Mutating an antibody against a DUF4258 protein

The surface this antibody Fv covers is a stretch of strands with adjoining helices and loops, mixing charged and hydrophobic side chains. It belongs to a DUF4258 domain-containing protein from Sulfurovum sp.

Target sequence: MKFRLSSHAKDVMENRKIKENWVYEILSNPSTTLDIQENEKHLYGIINEYDNRCLKVVINPLKNLVITVYFDRKMKKKGCK

Starting binder: VH: EVQLVESGAEVKKPGSSVKVSCKASGGKFSSYGITWVRQAPGQGLEWVGGFIPGFDNPNYAQKFQGRVTITADESTSTAYMELTSLTSEDTAVYYCARSYLDRIGVFYPWGQGTLVTVSS VL: DIQLTQSPSSLSASVGDRVTITCQASQDILYYLNWYQQKPGKAPNLLIYDDDELHTGVPSRFRGSGSGTDFTFTISSLQPEDIATYYCQQGLLYPPTFGQGTRLEIK

Backbone model:
Amino acid sequence: MKFRLSSHAKDVMENRKIKENWVYEILSNPSTTLDIQENEKHLYGIINEYDNRCLKVVINPLKNLVITVYFDRKMKKKGCK
Amino acid sequence: EVQLVESGAEVKKPGSSVKVSCKASGGKFSSYGITWVRQAPGQGLEWVGGFIPGFDNPNYAQKFQGRVTITADESTSTAYMELTSLTSEDTAVYYCARSYLDRIGVFYPWGQGTLVTVSS
Amino acid sequence: DIQLTQSPSSLSASVGDRVTITCQASQDILYYLNWYQQKPGKAPNLLIYDDDELHTGVPSRFRGSGSGTDFTFTISSLQPEDIATYYCQQGLLYPPTFGQGTRLEIK
């Protein structure tokens, strides 16, 4: 099932120039996953075409919903992988 | 800049309920969460529960599960925390704080606190 | 639940001293450790988030460091207005938890 983007996530992506295909790539193949609780996971992936930056995607997997996205500079150093 | 203003102090009897409000101004209310933290007199900070937009249900600390209900009204930019079956051990200052969406787990700013006193 | 143990529970220091407070987590929390200052009768105030990031408007004498389970909060030159209780808090897993607090006094 395809993940939907929350209105907040859409706003952040537009303002920070985060491409949808980066988000869906991480949703499909994250390099790191943190399972916070049933309705909250944090997914990370490296975006090679944008200076190998680490993108964090926060989801509610019970609703197939992307809550927010942002670049995580510190996680790149600590294991974005 | 986000500001949070809480409702006034309350004096309650054991067995009753209290509902504390937290009115937010600034920012887009749908773009951040609200968390609740309490502090008994002379004691440390204890998380009660909170919500983040897009998650279906609030999260509650286990010790409050079944007694606490956290809600929000987007039209008034106000969050609420209701705690039932009060005992004297619930006497505390109850703070609301903004939970960031782009720094999950970080709380800022905080409301001024609401003193709830439960006495027989 | 993740336990956070602060050390010391209280301390006294002189203006100009270097002050160090530690926070130890019961399990790996990566860098998701925040520090708050609470003055008497006031709400907590965010000083440092994500281990070592200084919150906007916070004086540069405050510093955080560490990772994993061992974290340190430092005031490089203690000022009179730094009298407060300091709390660490982890924001990785539910429930978010706080250390027991460190009460800082001026000699």
């Amino acid at each position: 099932m395809k993940f939907r983007l929350s209105s907040h996530a859409k706003d952040v992506m537009e303002n920070r120039k985060i491409k949808e295909n980066w988000v869906y790539e991480i949703l499909s193949n994250p390099s790191t996953t943190l399972d916070i609780q049933e309705n909250e996971k944090h997914l990370y992936g490296i975006i090679n075409e944008y200076d190998n930056r680490c993108l964090k995607v926060v989801i509610n997997p019970l609703k197939n919903l992307v809550i927010t996205v942002y670049f995580d500079r510190k996680m790149k150093k600590k294991g974005c992988k | 800049e986000v500001q949070l203003v809480e409702s006034g102090a309350e004096v309650k009897k054991p067995g009753s309920s209290v509902k504390v409000s937290c009115k937010a101004s600034g920012g887009k209310f749908s773009s951040y969460g609200i968390t609740w933290v309490r502090q008994a007199p002379g004691q440390g900070l204890e998380w009660v529960g909170g919500f983040i937009p897009g998650f279906d249900n609030p999260n509650y600390a286990q010790k409050f599960q079944g007694r606490v209900t956290i809600t929000a009204d987007e039209s008034t930019s106000t969050a609420y925390m209701e705690l039932t079956s009060l005992t004297s051990e619930d006497t505390a200052v109850y703070y609301c704080a903004r939970s960031y969406l782009d720094r999950i787990g970080v709380f800022y700013p905080w409301g001024q606190g609401t003193l709830v006193t439960v006495s027989s | 639940d993740i336990q956070l143990t602060q050390s010391p529970s209280s301390l006294s220091a002189s203006v100009g001293d270097r002050v160090t407070i530690t926070c130890q987590a019961s399990q790996d929390i990566l860098y998701y450790l925040n520090w708050y200052q609470q003055k008497p009768g006031k709400a907590p105030n965010l000083l440092i988030y994500d281990d070592d990031e200084l919150h906007t408007g916070v004086p540069s004498r405050f510093r955080g460091s560490g990772s994993g389970t061992d974290f340190t909060f430092t005031i490089s030159s203690l000022q009179p207005e730094d009298i407060a209780t300091y709390y660490c808090q982890q924001g990785l897993l539910y429930p978010p938890t706080f250390g027991q607090g460190t009460r800082l006094e001026i000699k």

All structures and outcomes here come from computational prediction, not measurement. Residues are numbered sequentially along each chain, without an antibody numbering scheme. Each step is compared with the parent sequence, the best design so far.

Problem: What does glycine in place of heavy-chain Leu101, in CDR-H3, do?

Solution: It ranks lower. Leucine packs against target His8 and Thr68, whereas glycine only grazes His8. Neighbouring residues find new contacts, but these apparently cannot replace the lost side chain.

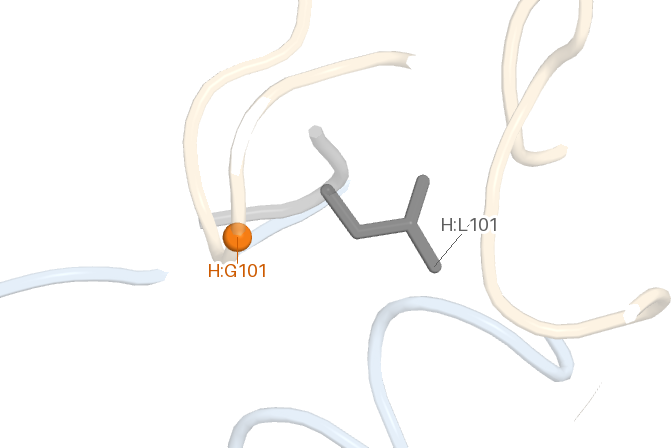
Glycine in place of heavy-chain Leu101, with no target residue near enough to draw; close-ups show old side chains gray, new ones orange and target residues blue. Only one of the repeated predictions is pictured each time, with dashes for its possible hydrogen bonds; the text follows the consensus of the predictions, so the two can differ.

Problem: What follows from histidine in place of heavy-chain Asp56, leucine in place of heavy-chain Asn57, phenylalanine in place of heavy-chain Asp102 and glutamine in place of light-chain Glu53?

Solution: The variant ranks far lower and has no reliable binding mode. The replaced acids form salt bridges with target Lys63, Arg16 and Lys74, respectively. Removing those charges is a plausible cause, though no single mutation can be blamed.

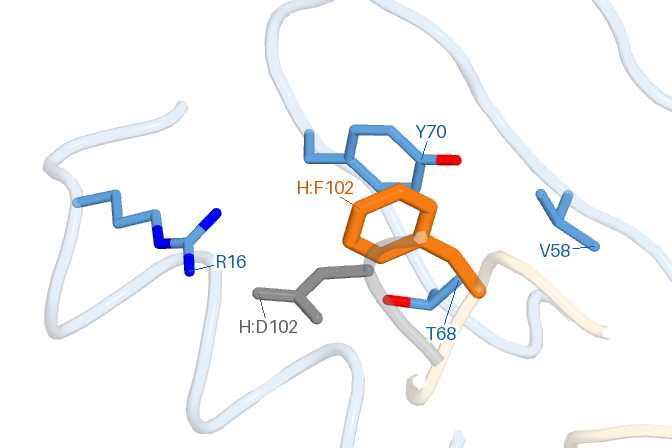
Phenylalanine in place of heavy-chain Asp102, overlaid on the parent's pose, with target Arg16, Thr68 and Tyr70.

Problem: How does methionine fare in place of light-chain Leu92, in CDR-L3?

Solution: It is predicted to be tolerated, ranking about level, and the parent sequence stays. Leucine merely brushes target Leu34 and Ile36, and the similarly hydrophobic methionine brushes Ile36, so little changes.

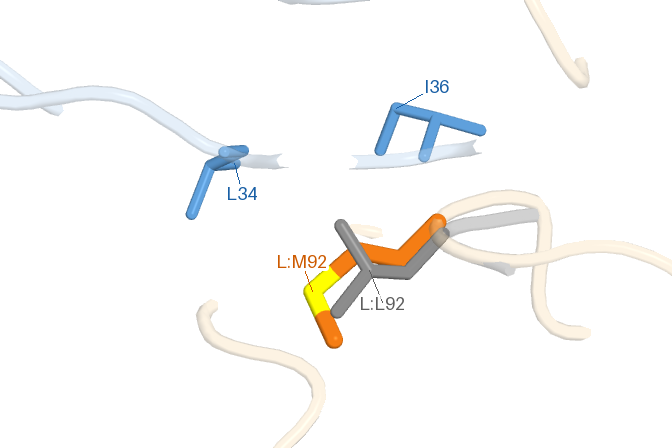
Methionine in place of light-chain Leu92, with target Leu34 and Ile36.

Problem: What about glutamate in place of light-chain Tyr32, in CDR-L1?

Solution: This design is predicted to bind more tightly and becomes the parent sequence. Tyrosine's hydrogen bond to target Tyr44 gives way to a salt bridge with target Lys56, suggesting that a negative charge suits this spot. Heavy-chain Asp102 also gains hydrogen bonds to target His8 and Thr68, while losing its packing on Tyr70.

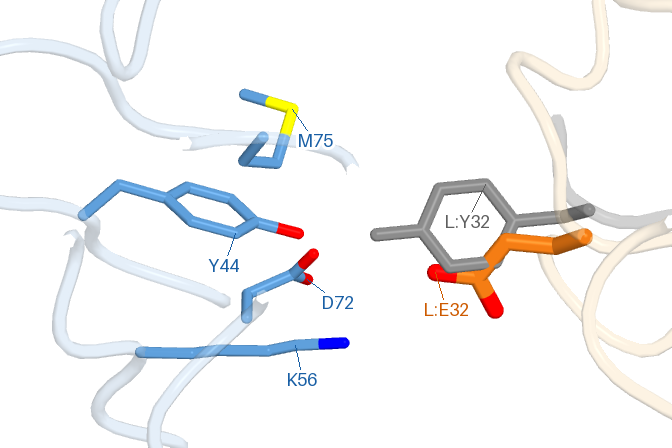
Glutamate in place of light-chain Tyr32, with target Tyr44, Lys56 and Asp72.

Problem: What is the effect of leucine in place of heavy-chain Asn59, in CDR-H2?

Solution: The mutation is predicted to be damaging. Leucine packs against target Gln37, which asparagine now hardly reaches, but heavy-chain Phe55 loses its packing on target Asn39 and Asn60. A hydrophobic contact with a polar residue may be poor compensation.

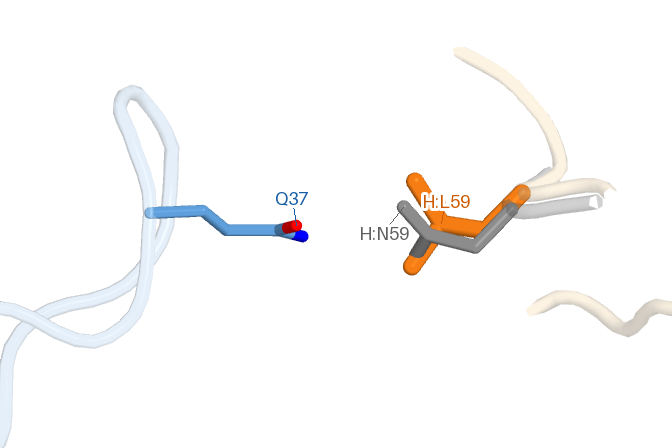
Leucine in place of heavy-chain Asn59, with target Gln37.

Problem: Where does aspartate in place of heavy-chain Gly54, in CDR-H2, rank?

Solution: It ranks about the same and is not carried forward. The backbone hydrogen bond to target Asn60 survives, and the new side chain rests against target Leu65 and Ile67. This pose has room for it, but a charge probably gains little from hydrophobic neighbours.

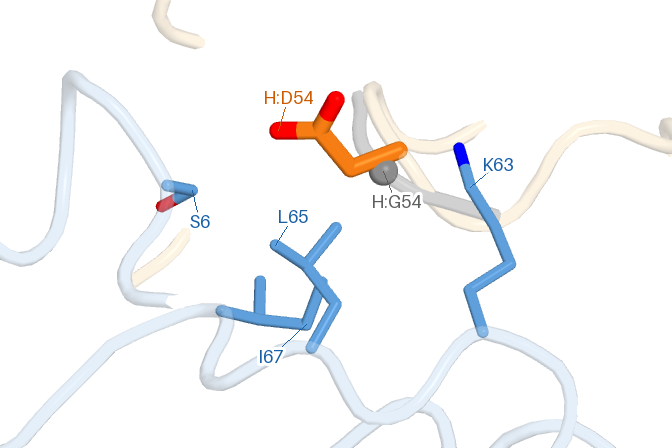
Aspartate in place of heavy-chain Gly54, with target Lys63, Leu65 and Ile67.

Problem: What happens with valine in place of light-chain Leu30, in CDR-L1?

Solution: Binding is predicted to be weaker. Leucine lightly touches target Leu34 and Lys78, while the shorter valine packs on Lys78. Elsewhere, heavy-chain Lys28 loses a hydrogen bond to target Ser7. The local contacts do not explain the drop.

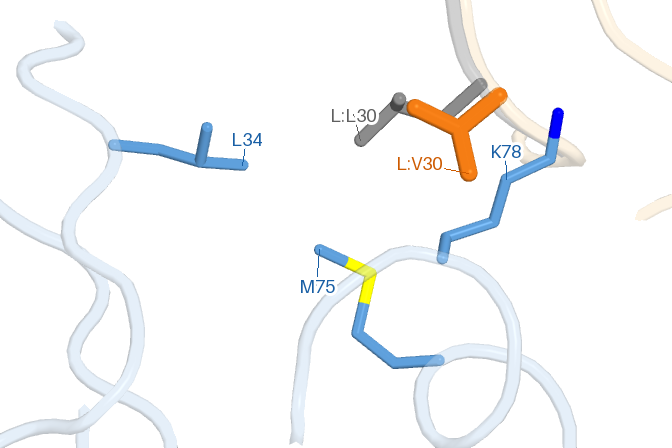
Valine in place of light-chain Leu30, with target Leu34, Met75 and Lys78.

Problem: How does the heavy chain take histidine in place of both Gly54 and Phe55, glutamine in place of Asp56 and threonine in place of Arg103?

Solution: Together they are predicted to be severely damaging, and the model cannot place the binder with confidence. In the parent, this CDR-H2 stretch contacts target Asn60, Ile67 and Lys63, while heavy-chain Arg103 lies against target Tyr70. Losing hydrophobic packing and a salt bridge together may be too much.

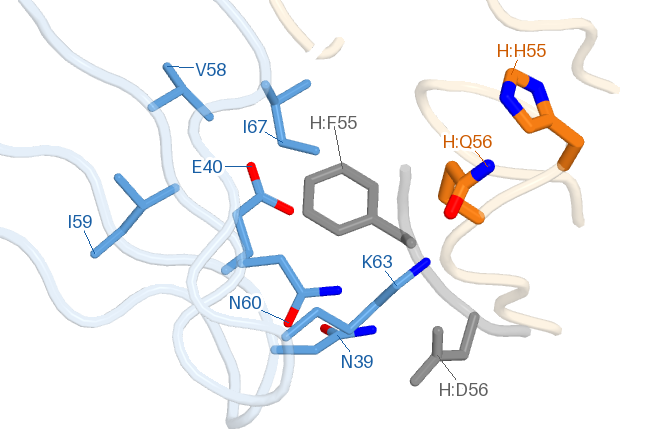
Histidine in place of heavy-chain Phe55 and glutamine in place of Asp56, overlaid on the parent's pose, with target Asn60, Lys63 and Ile67.

Problem: What comes of isoleucine in place of heavy-chain Phe55, in CDR-H2?

Solution: The mutation is predicted to be advantageous and joins the parent sequence. Isoleucine keeps phenylalanine's packing on target Asn39, Glu40 and Ile67, giving up Asn60. Heavy-chain Ile104 now packs on target His42 and Tyr70 and makes a backbone hydrogen bond to Tyr70, though heavy-chain Arg103 loses its packing there. The smaller hydrophobic side chain may let CDR-H3 settle better.

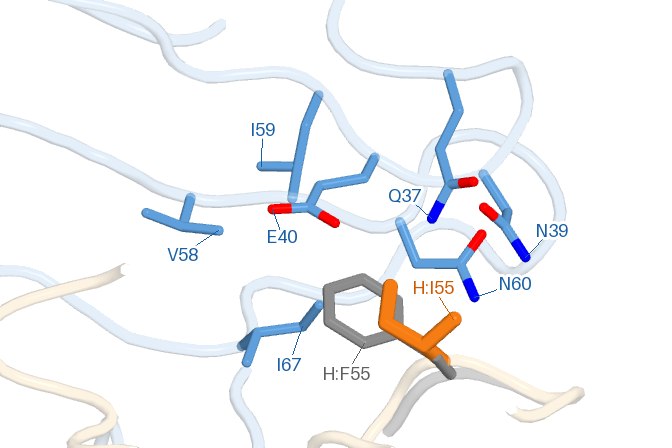
Isoleucine in place of heavy-chain Phe55, with target Asn39, Glu40, Asn60 and Ile67.

Problem: What does glycine in place of light-chain Leu93, in CDR-L3, change?

Solution: The design ranks lower. Leucine only skims target Ile36, and glycine makes no lasting contact. However, neighbouring light-chain Tyr94 loses its packing on target Ile36 and Glu40 and its hydrogen bond to Glu40. Flexible glycine may leave the loop less well positioned.

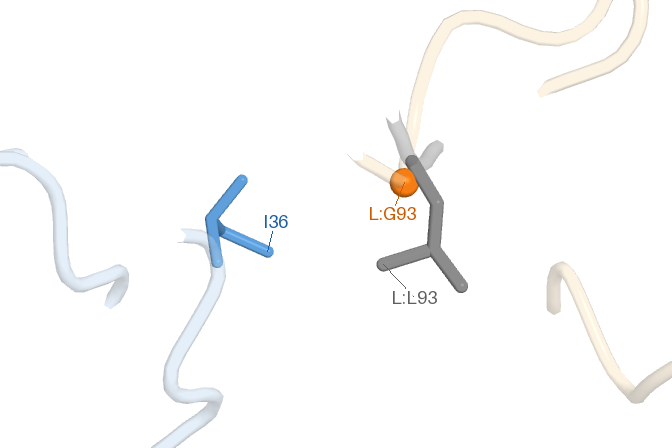
Glycine in place of light-chain Leu93, with target Ile36.

Problem: How does methionine perform in place of heavy-chain Asp56, in CDR-H2?

Solution: It is predicted to bind more weakly. Aspartate's salt bridge with target Lys63 is exchanged for packing on target Asn39, Glu40 and Ile67. Heavy-chain Lys28 also loses its salt bridge with target Asp11. The charge pairs seem worth more than the added packing.

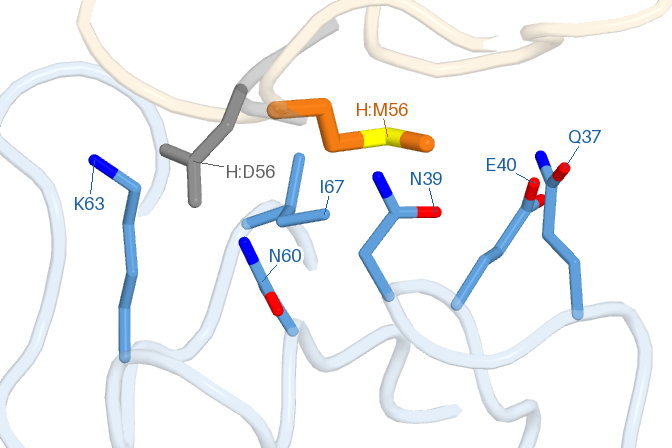
Methionine in place of heavy-chain Asp56, with target Asn39, Glu40, Lys63 and Ile67.

Problem: What results from lysine in place of heavy-chain Ser30, tyrosine in place of heavy-chain Ile34, aspartate in place of heavy-chain Asn57 and aspartate in place of light-chain Glu53?

Solution: The combination ranks higher and becomes the parent sequence. Light-chain Asp53 forms salt bridges with target Arg73 and Lys74, where glutamate pairs only with Lys74. Heavy-chain Lys30 just grazes target Asp11, and the other new residues make no consistent target contact. The pose also shifts: heavy-chain Ser31 now hydrogen-bonds to target Asp11, and heavy-chain Gly54 leaves target Asn60 to bond with the backbone of Ser7 and His8. Credit cannot go to any one mutation.

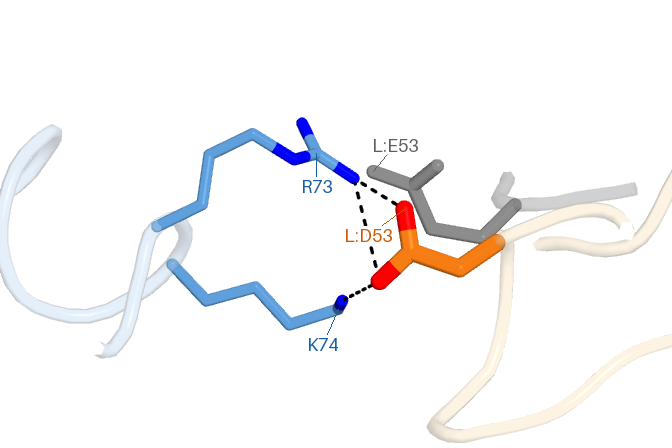
Aspartate in place of light-chain Glu53, with target Arg73 and Lys74.

Problem: What about phenylalanine in place of heavy-chain Gly54, glycine in place of heavy-chain Leu101, glutamate in place of light-chain Asp53 and tyrosine in place of light-chain Leu92?

Solution: This set ranks far lower, with no dependable pose. It adds bulk where heavy-chain Gly54 meets the target backbone and removes the leucine now packing on target Val12 and Asn15. It also alters the light-chain partners of target Arg73, Lys74 and Ile36. Any of these could contribute.

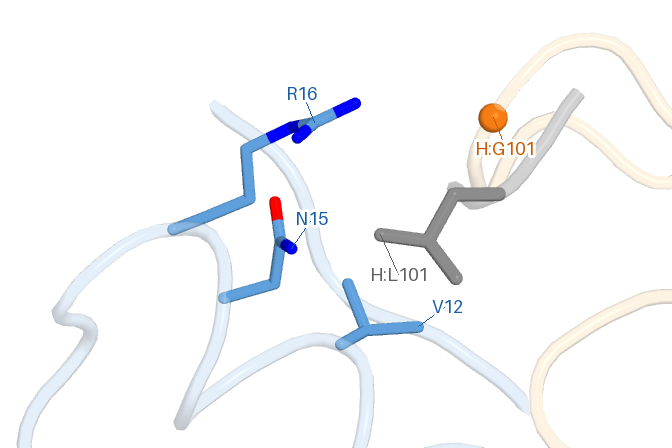
Glycine in place of heavy-chain Leu101, overlaid on the parent's pose, with target Val12, Asn15 and Arg16.

Problem: What is the outcome of glutamine in place of heavy-chain Ile55 and, in the light chain, lysine in place of Tyr31 and tryptophan in place of both Glu32 and Asp50?

Solution: Much weaker binding is predicted, and the binder's placement is uncertain. In the parent, heavy-chain Ile55 packs on target His8 and Ile67, while the light-chain residues engage target Lys56, Asp72 and Lys74. Removing acids and adding a lysine beside this largely positive patch probably hurts, though the effects cannot be separated.

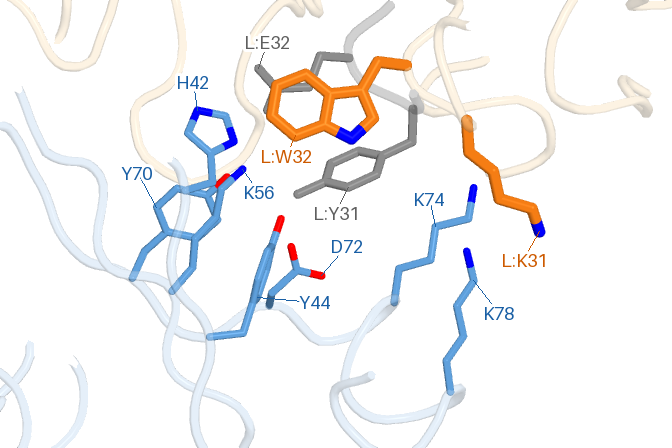
Lysine in place of light-chain Tyr31 and tryptophan in place of Glu32, with target Lys56, Asp72 and Lys74.

Problem: What happens with glutamine in place of heavy-chain Gly54 and, in the light chain, tryptophan in place of Asp53, asparagine in place of Leu93 and glutamine in place of Tyr94?

Solution: The group is predicted to be highly damaging, and no trustworthy pose emerges. Crowding near target Ser7 and His8, lost salt bridges to Arg73 and Lys74, and altered CDR-L3 contacts with target Ile36 and Gln37 are all possible causes.

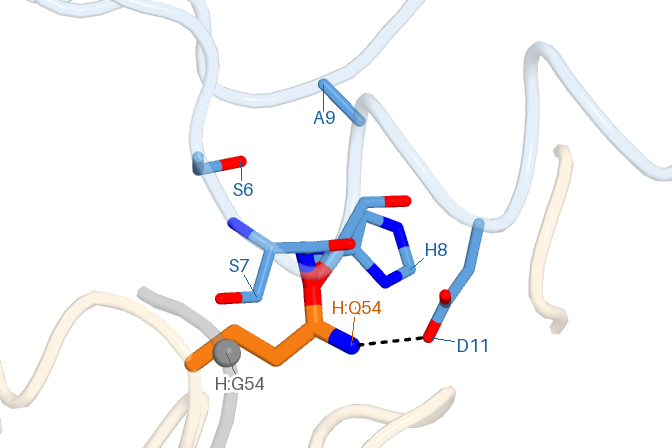
Glutamine in place of heavy-chain Gly54, with target Ser7, His8 and Asp11.

Problem: How does histidine fare in place of heavy-chain Asp102, in CDR-H3?

Solution: It ranks far lower. Histidine still packs on target Tyr70, but the salt bridge with target Arg16 becomes a hydrogen bond, and the backbone hydrogen bond to target Thr68 disappears. Polarity alone seems a poor substitute for negative charge here.

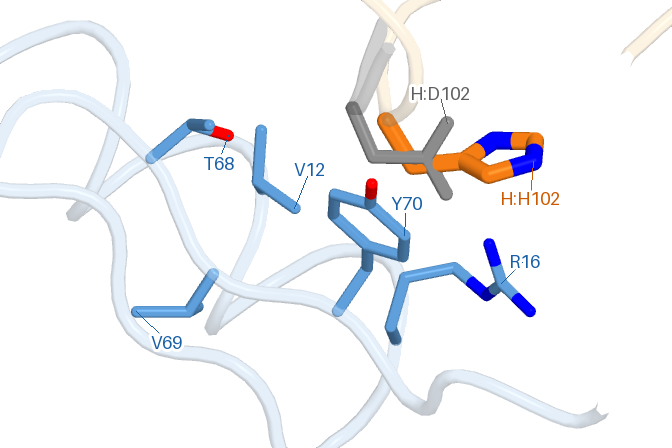
Histidine in place of heavy-chain Asp102, with target Arg16, Thr68 and Tyr70.

Problem: What does leucine in place of heavy-chain Gly54 do?

Solution: The variant is predicted to bind much more weakly. Leucine packs on target Ser6, His8 and Ile67, but glycine's backbone hydrogen bonds to Ser7 and His8 vanish. The pose shifts, and heavy-chain Ser31 loses its hold on target His8 and Asp11. Aspartate is tolerated here in the earlier pose, so the apparent lack of room may be particular to the parent's newer pose.

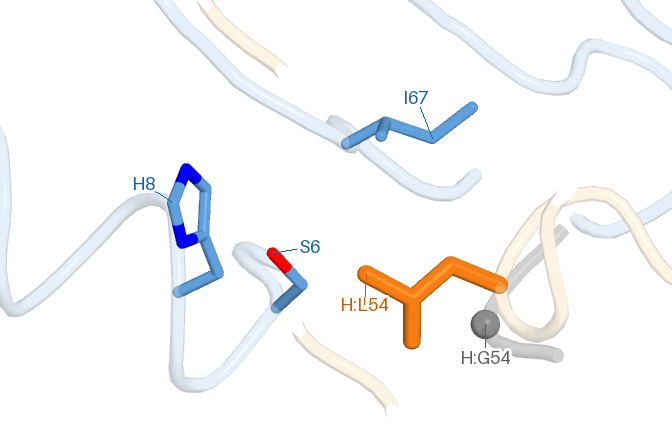
Leucine in place of heavy-chain Gly54, with target Ser6, His8 and Ile67.

The best design ranks far higher than the start and has a confidently predicted interface. It carries heavy-chain Lys30, Tyr34, Ile55 and Asp57, with light-chain Glu32 and Asp53.

Final binder: VH: EVQLVESGAEVKKPGSSVKVSCKASGGKFKSYGYTWVRQAPGQGLEWVGGFIPGIDDPNYAQKFQGRVTITADESTSTAYMELTSLTSEDTAVYYCARSYLDRIGVFYPWGQGTLVTVSS VL: DIQLTQSPSSLSASVGDRVTITCQASQDILYELNWYQQKPGKAPNLLIYDDDDLHTGVPSRFRGSGSGTDFTFTISSLQPEDIATYYCQQGLLYPPTFGQGTRLEIK

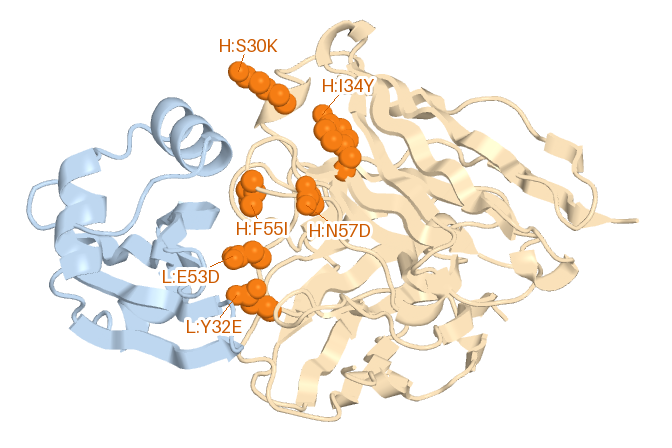
The final complex, with the target pale blue, the binder pale orange and side chains that differ from the start as orange spheres.

The predictions favor acids facing the target's positive residues: heavy-chain Asp102 at Arg16, heavy-chain Asp56 at Lys63 and light-chain Glu32 at Lys56. Light-chain Asp52 and Asp53 likewise pair with target Arg73 and Lys74, though neither is tested alone.

They also favor aliphatic side chains at heavy-chain Ile55, against target His8 and Ile67, at heavy-chain Leu101, against target Val12 and Asn15, and at light-chain Leu93, against target Ile36 and Gln37. In the final pose, heavy-chain Gly54 and Ser31 hydrogen-bond to the target helix from Ser7 to Asp11, and light-chain Tyr31 to target Lys56 and Asp72.

The changes to avoid, by these predictions, are neutralizing the salt-bridging acids, trimming interface leucines to glycine and adding bulk at heavy-chain Gly54 in this pose. Extra packing does not appear to repay a lost salt bridge or backbone hydrogen bond.